The target is a bacterial periplasmic divalent cation tolerance protein.

Target sequence: MSSPPPLRLLFSTCPDPASAARIAQVLVEERLAACVSRLPGVHATYRWQDVVEQAEEVLLLIKTAADRIPALQQRLCELHPFDLPELIELEVAGGLPAYLQWVYAETREEP

Starting nanobody, numbered sequentially like the target: DVQLVESGGGLVQPGGSLRLSCAASGRISSSYTYGWFRQAPGKAREFVVAISAYGITYDAVSLEGRFTISRDNAKNTVYLQINSLRPEDTAVYYCASYKSGFKGRKDLPEEYDYWGQGTLVTVSS

The two are predicted to dock like this:
């Protein structure tokens, strides 16, 4: 391969392990993501209505291809219990070529 | 204060469809999350579907997409479209709301500050 496929790493957070597990399952089953890692024990600190608040959450690390992002965003919002779900996107600058190719291959719409 | 009035309940046949309405008071509805809950006789109140002020919807997985929420901010009205009605959908349906948060849980009744009186939906068996 002369260049890596256009891949993305996305971060989202969930209020509990059950919602995180459901989102991860659906995104992979529907080939919107190749892999979703779930990291418990995340403590968020944020300001809301001029009060600094704390929350305990599960972080999702979502590996996918750039061309899947619009559908992934829509689907994640449908599955997410928060009023405003967190979803931020990072470019993948490179990586192990076989792994990057696997991410691309597993996010094609065809079975 | 937000006042909520549901309408559109009634007797329907299995397989039919029904649209419930929830009229909200005043100019506040655009900043609020609206949810529909239901309670069958002798059962706990259960979450059906909600829409946040950000336009993000969330529905109960067990209802398999048969329930759709929409809102008309110009009319301060929220709708619940119920399709493929089944006898087990018989319940009093409640519209509820709270001021949308950042990490508010649309599926938890404890989040909701304002509740309507309910409208009865009966699906013949």

All structures and binding effects described here are predicted by computation rather than measured in a laboratory.

Problem: True or false: Y54F/F102L makes the nanobody a weaker binder.

Solution: False, it is predicted to become stronger. In CDR2, Phe54 keeps the tyrosine's contacts with target Asp83 and Leu84 and adds Trp48, although binder Ile56 loses Leu84. In CDR3, Leu102 takes over the phenylalanine's place against target Tyr46, Trp48 and Leu84, preserving the backbone hydrogen bond to Leu84. Nonpolar side chains plausibly suit this greasy patch, but neither substitution can be credited alone. Both are carried forward.

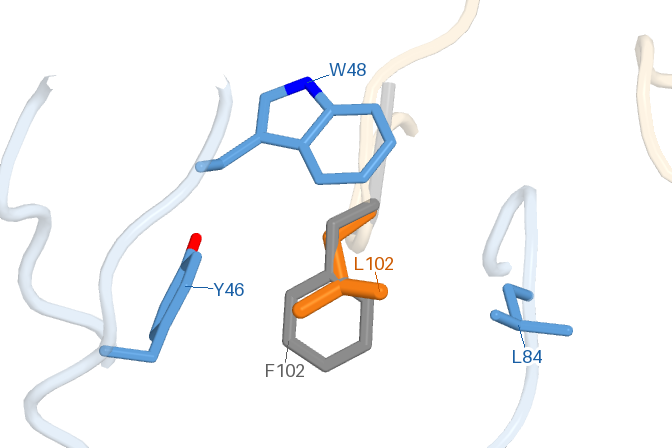
F102L beside target Tyr46, Trp48 and Leu84, with the old side chain gray, the new one orange and target residues blue. These views use one predicted model apiece and draw its polar contacts as dashes; the description keeps to bonds found in a majority of the models.

Problem: Compared with the best design so far, does S52F/K103S have improved binding?

Solution: No, predicted binding declines sharply. Ser52 in CDR2 hydrogen-bonds to the backbone of target Asp83, while Lys103 in CDR3 lies along target Tyr46 and Phe82 and forms a salt bridge with Glu57. The variant cannot be placed reliably on the target, so its contacts are unknown. Crowding at 52, the missing charge at 103, or both could be responsible.

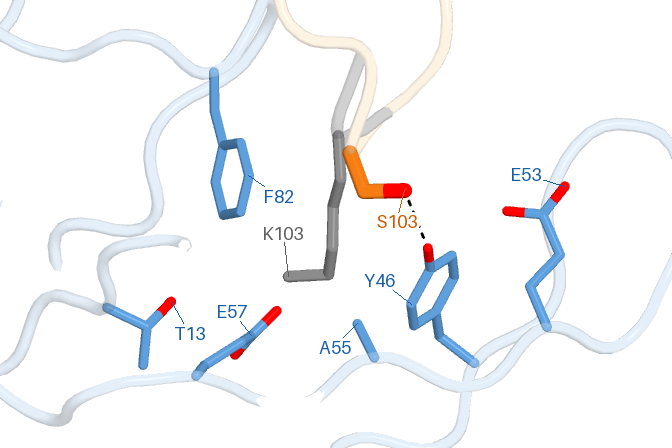
K103S with target Tyr46, Glu57 and Phe82.

Problem: If we swap in S52D, does the binder hold onto the target any differently?

Solution: Yes, it is predicted to lose much of its hold. Asp52 still touches target Asp83, but replaces the serine's hydrogen bond with a negative charge beside another negative charge. Repulsion is the likely cost. Binder Lys106 also loses a hydrogen bond to the backbone of target Pro81.

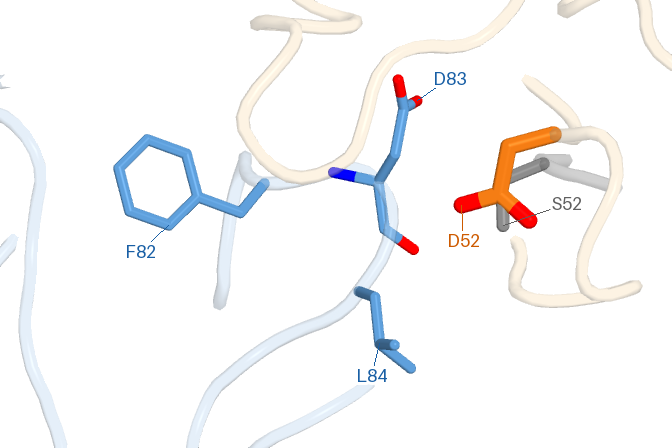
S52D with target Phe82, Asp83 and Leu84.

Problem: True or false: K103R/G104L binds less tightly than the best design so far.

Solution: True, the prediction is for looser binding. Arg103 reproduces the lysine's contacts, including the salt bridge to target Glu57, and Leu104 keeps the glycine's backbone hydrogen bond to target Asp83. What disappears is the neighboring backbone bond between binder Leu102 and target Leu84. The added bulk may shift CDR3, though either substitution could do that.

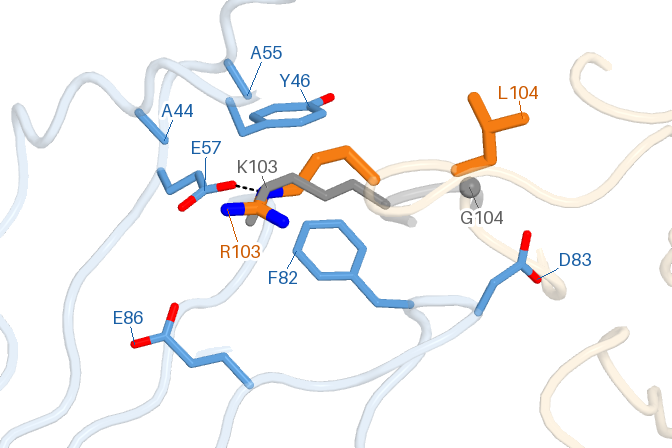
K103R/G104L with target Tyr46, Glu57, Phe82 and Asp83.

Problem: Is Y58F/G101I an improvement over the best design so far?

Solution: No, it is a predicted setback. Tyr58 in CDR2 rests against target Leu79, His80 and Pro81 and hydrogen-bonds to Arg22. Phe58, lacking the hydroxyl, gives up that bond but adds contact with Glu78. Ile101 in CDR3 retains the glycine's backbone bond to target Asp83, yet binder Leu102 again loses its bond to Leu84. Perhaps the loop needs glycine's flexibility, although this step cannot separate the two effects.

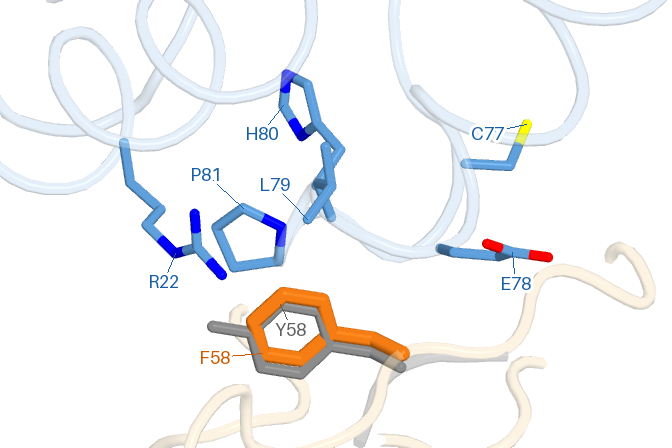
Y58F with target Arg22, Glu78, Leu79, His80 and Pro81.

Problem: True or false: S52G/R105S makes the nanobody a weaker binder.

Solution: True, it is predicted to become far weaker. Gly52 has no hydroxyl to offer and only grazes target Asp83. In CDR3, Arg105 spans target Pro15, Pro81 and Phe82 and pairs with Asp16, whereas the short, neutral Ser105 loses the salt bridge and hardly reaches the rest. Binder Phe54, Ile56 and Val61 also lose contact with target Asp83, Pro85 and Arg22, respectively, suggesting a wider loosening.

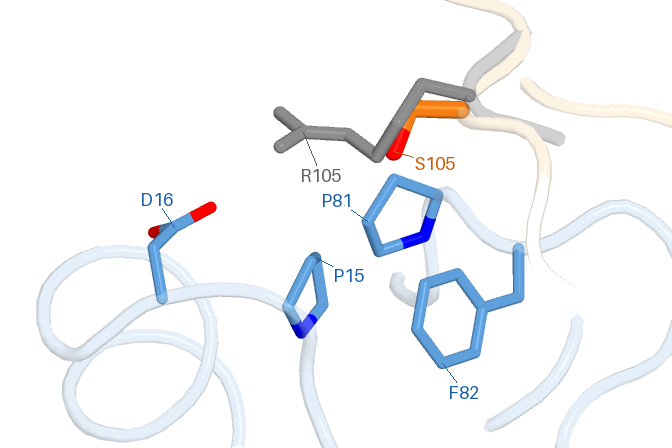
R105S with target Pro15, Asp16, Pro81 and Phe82.

Problem: Against the best design so far, does Y58L bind better?

Solution: Yes, predicted binding improves. Leu58 stays against target Leu79 and Pro81 while giving up the tyrosine's contact with His80 and its hydrogen bond to Arg22. Those losses do not explain a gain, but leucine may simply fit the two nonpolar residues better than a ring does. The Arg22 bond is evidently dispensable, and Y58L is carried forward.

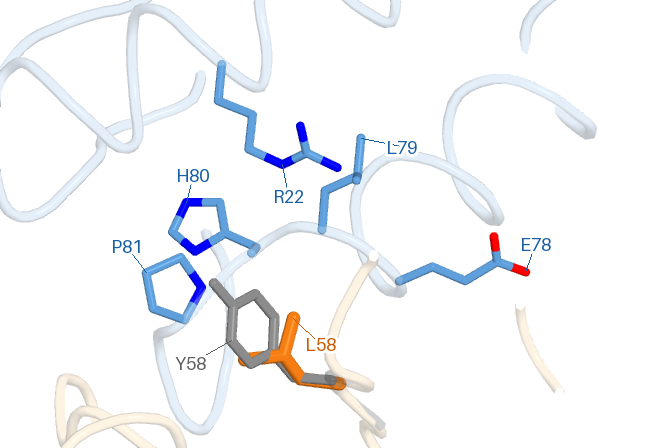
Y58L with target Arg22, Leu79, His80 and Pro81.

Problem: If we swap in K99W/R105K, does the binder's hold change?

Solution: Yes, its predicted hold weakens. In CDR3, Trp99 settles against target Gln49, which the lysine only brushes. Lys105, though still positive, keeps only Pro15 among the arginine's partners, losing Pro81, Phe82 and the salt bridge to Asp16. Binder Val61 also leaves target Arg22. Arginine's reach and broad charged tip may matter here, but the tryptophan could share the blame.

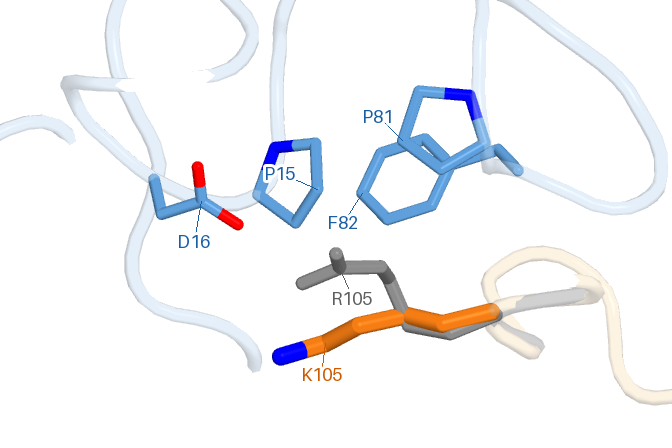
R105K with target Pro15, Asp16, Pro81 and Phe82.

Problem: True or false: I56R/D107N binds less tightly than the best design so far.

Solution: True, it is predicted to bind less tightly. Ile56 in CDR2 touches target Cys77 and Pro85, while Arg56 keeps only Cys77. Asn107 in CDR3 is as marginal to target Pro81 as the aspartate it replaces, and binder Arg105 slips off Pro81. A long, charged side chain may fit poorly at 56, though that substitution is not tested alone.

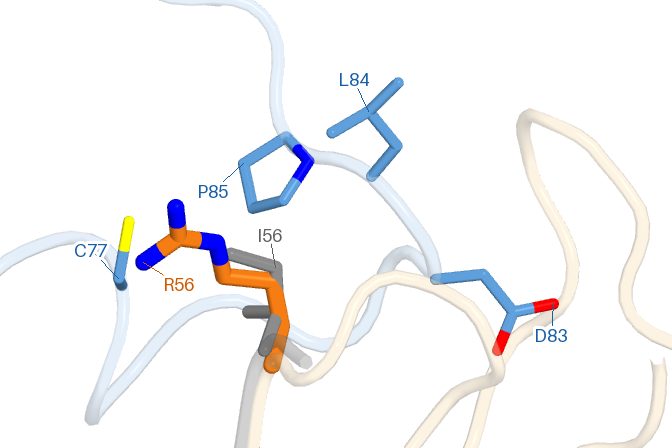
I56R with target Cys77 and Pro85.

Problem: Is L58Y/S100P an improvement over the best design so far?

Solution: No, it is a large predicted setback. The restored Tyr58 touches target Glu78, Leu79 and His80 but misses Pro81. In CDR3, Pro100 trades the serine's contact with target Asp83 for a backbone hydrogen bond to Trp48, and binder Leu102 loses its backbone bond to Leu84. Tyrosine has already fared worse than leucine at 58, and proline's rigidity may add to the cost by reshaping the loop.

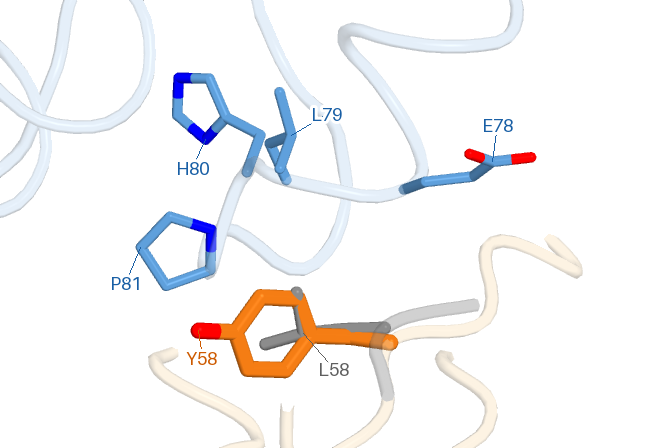
L58Y with target Glu78, Leu79, His80 and Pro81.

Problem: True or false: S52K makes the nanobody a weaker binder.

Solution: True, it is predicted to be much weaker. A positive charge near target Asp83 sounds attractive, but lysine replaces the small hydroxyl that bonds to that residue's backbone, and no dependable arrangement of the complex emerges. Since both charges fail at 52, size and hydrogen-bond geometry probably matter more than charge.

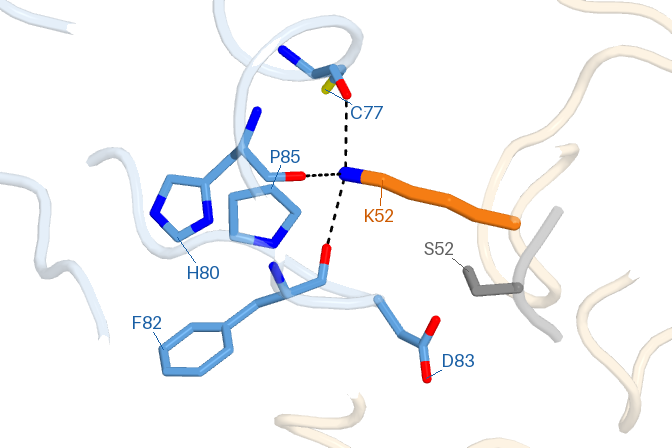
S52K with target Phe82, Asp83 and Pro85.

Problem: Compared with the best design so far, does I56N/Y98R have improved binding?

Solution: Yes, the prediction is for better binding. Asn56 keeps target Cys77 and exchanges Pro85 for a hydrogen bond to the backbone of Asp83. In CDR3, Arg98 replaces the tyrosine's hydrogen bond and contact with Asp83 by a salt bridge. Both suit an acidic residue surrounded by the binder, and together they seem to outweigh binder Arg105 losing target Pro81 and Phe82. Both are carried forward.

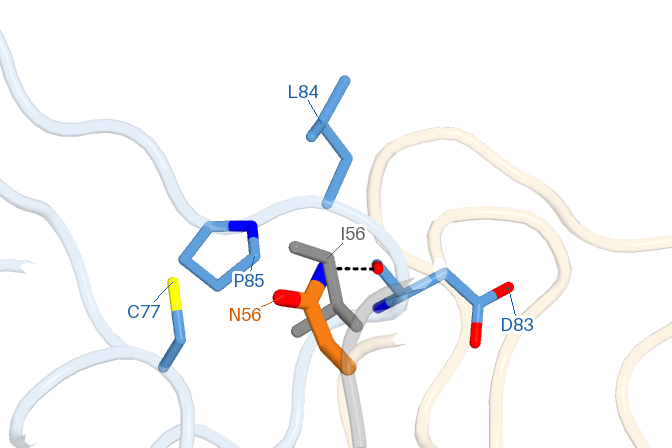
I56N with target Cys77, Asp83 and Pro85.

Problem: If we swap in A53G/N56I, does the binder hold on any differently?

Solution: Not really, its predicted hold is about the same. Position 53 in CDR2 has no lasting target contact as alanine or glycine. Ile56 gives up the hydrogen bond to target Asp83 and regains Pro85, apparently an even trade. The best design so far is unchanged.

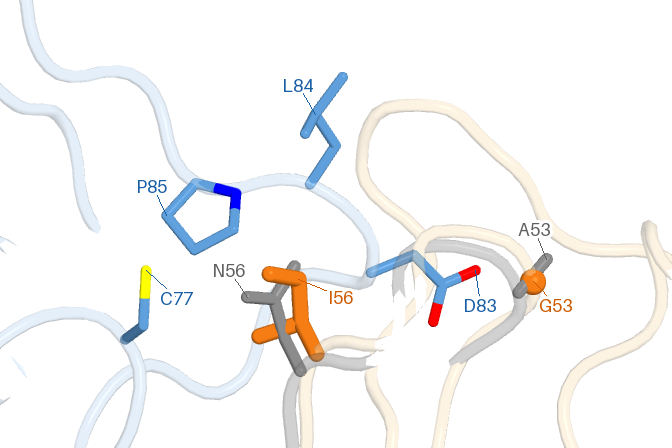
N56I, made together with A53G, near target Cys77, Asp83 and Pro85.

Problem: True or false: S31G/Y32M binds less tightly than the best design so far.

Solution: False, predicted binding is roughly equal. Neither CDR1 position makes a consistent contact with the target before or after, which probably explains the indifference. The substitutions are not kept.

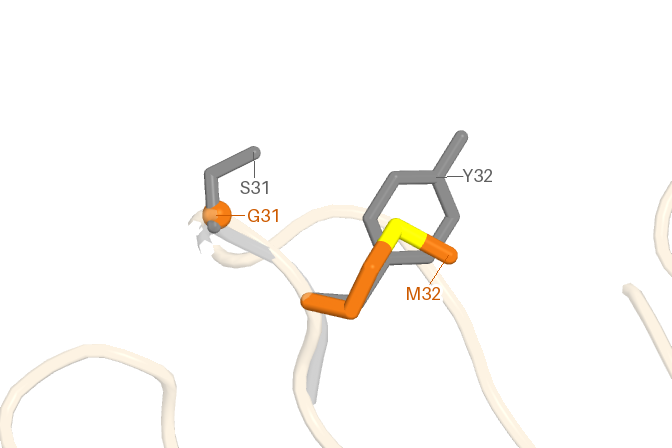
S31G/Y32M, with no target residue close enough to draw.

Problem: Is F54R/L58V an improvement over the best design so far?

Solution: No, predicted binding is far worse. Arg54 keeps target Leu84 but loses the phenylalanine's contacts with Trp48 and Asp83. The shorter Val58 keeps target Leu79 but no longer reaches Pro81. Both substitutions reduce the nonpolar contact made by CDR2, and either could drive the decline.

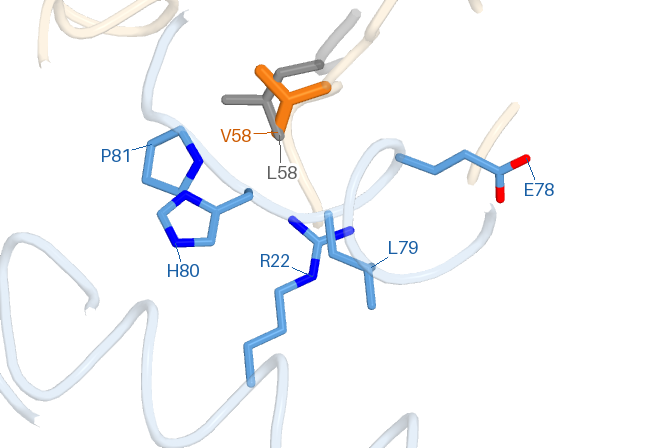
L58V with target Leu79 and Pro81.

Problem: True or false: S52Y/T57L makes the nanobody a weaker binder.

Solution: True, it is expected to be far weaker. Tyr52 lies against target Asp83 and Leu84 without the serine's hydrogen bond. Binder Phe54 loses those same residues and Asn56 loses its bond to Asp83, as though the ring displaces its neighbors. Leu57 gives up the threonine's faint contact with target Cys77 and Glu78. Binder Arg105 regains target Pro81 and Phe82, and Lys106 bonds to the backbone of Cys77, but these gains apparently fall short.

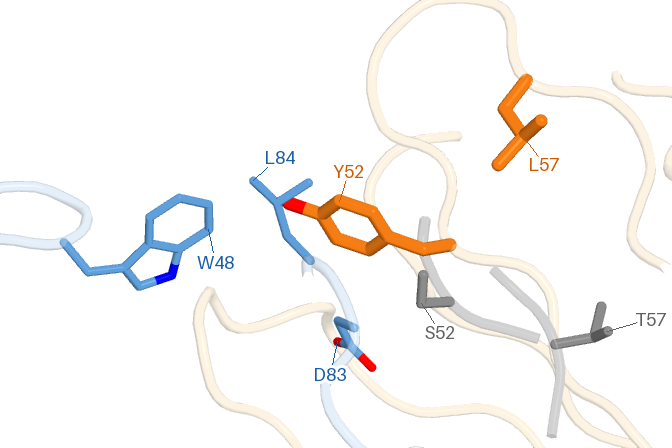
S52Y/T57L with target Trp48, Asp83 and Leu84.

Problem: Against the best design so far, does N56I alone bind better?

Solution: No, predicted binding is on a par, and Asn56 stays. Either side chain touches target Cys77, with isoleucine adding Pro85 and asparagine bonding to Asp83. Because this step undoes half of I56N/Y98R at no evident cost, that pair's gain most likely comes from Arg98.

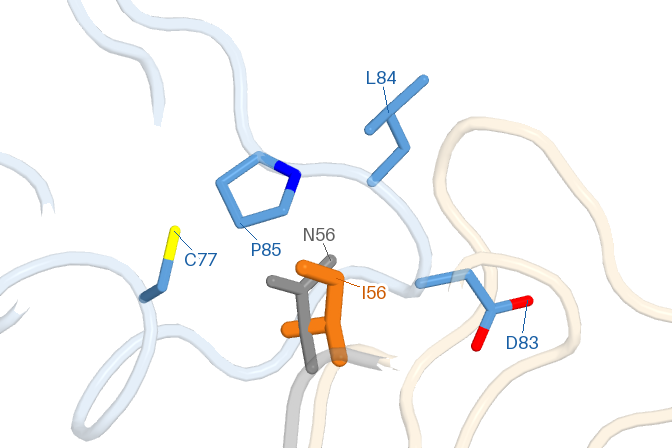
N56I with target Cys77, Asp83 and Pro85.

The best design overall carries Y54F/I56N/Y58L/Y98R/F102L. It is predicted to bind far better than the starting nanobody, with a confidently modelled interface.

Final sequence: DVQLVESGGGLVQPGGSLRLSCAASGRISSSYTYGWFRQAPGKAREFVVAISAFGNTLDAVSLEGRFTISRDNAKNTVYLQINSLRPEDTAVYYCASRKSGLKGRKDLPEEYDYWGQGTLVTVSS

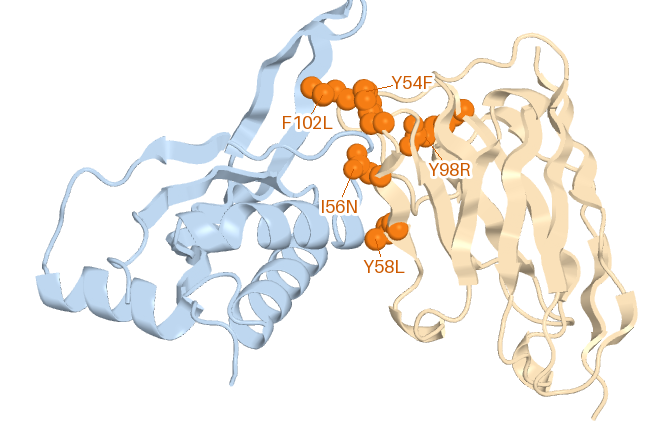
The final complex, with the target pale blue, the binder pale orange and side chains that differ from the start as orange spheres.

The predictions favor a binder built around the target loop from Pro81 to Leu84, especially Asp83. That aspartate takes hydrogen bonds from binder Thr33, Ser52 and the backbones of Gly101 and Gly104, and a salt bridge from Arg98, while Lys106 bonds to the adjoining target backbone. Position 52 appears to need small, polar serine, since every variant that replaces it fares far worse.

Around this polar center, the favored designs put nonpolar side chains on nonpolar surface: Phe54 and Leu102 against target Trp48 and Leu84, and Leu58 against Leu79 and Pro81. Long positive side chains meet the outlying acids, with binder Lys103 at Glu57 and Arg105 at Asp16. Position 56 accepts asparagine or isoleucine, and positions 31, 32 and 53 tolerate the changes tried.

The predictions argue against bulk or charge at 52. With less certainty, because these substitutions come in pairs, they also discourage arginine at 54 or 56, shorter side chains at 105, a residue smaller than leucine at 58, and proline or added bulk at 100, 101 and 104, where changes coincide with the loss of the backbone bond between binder Leu102 and target Leu84.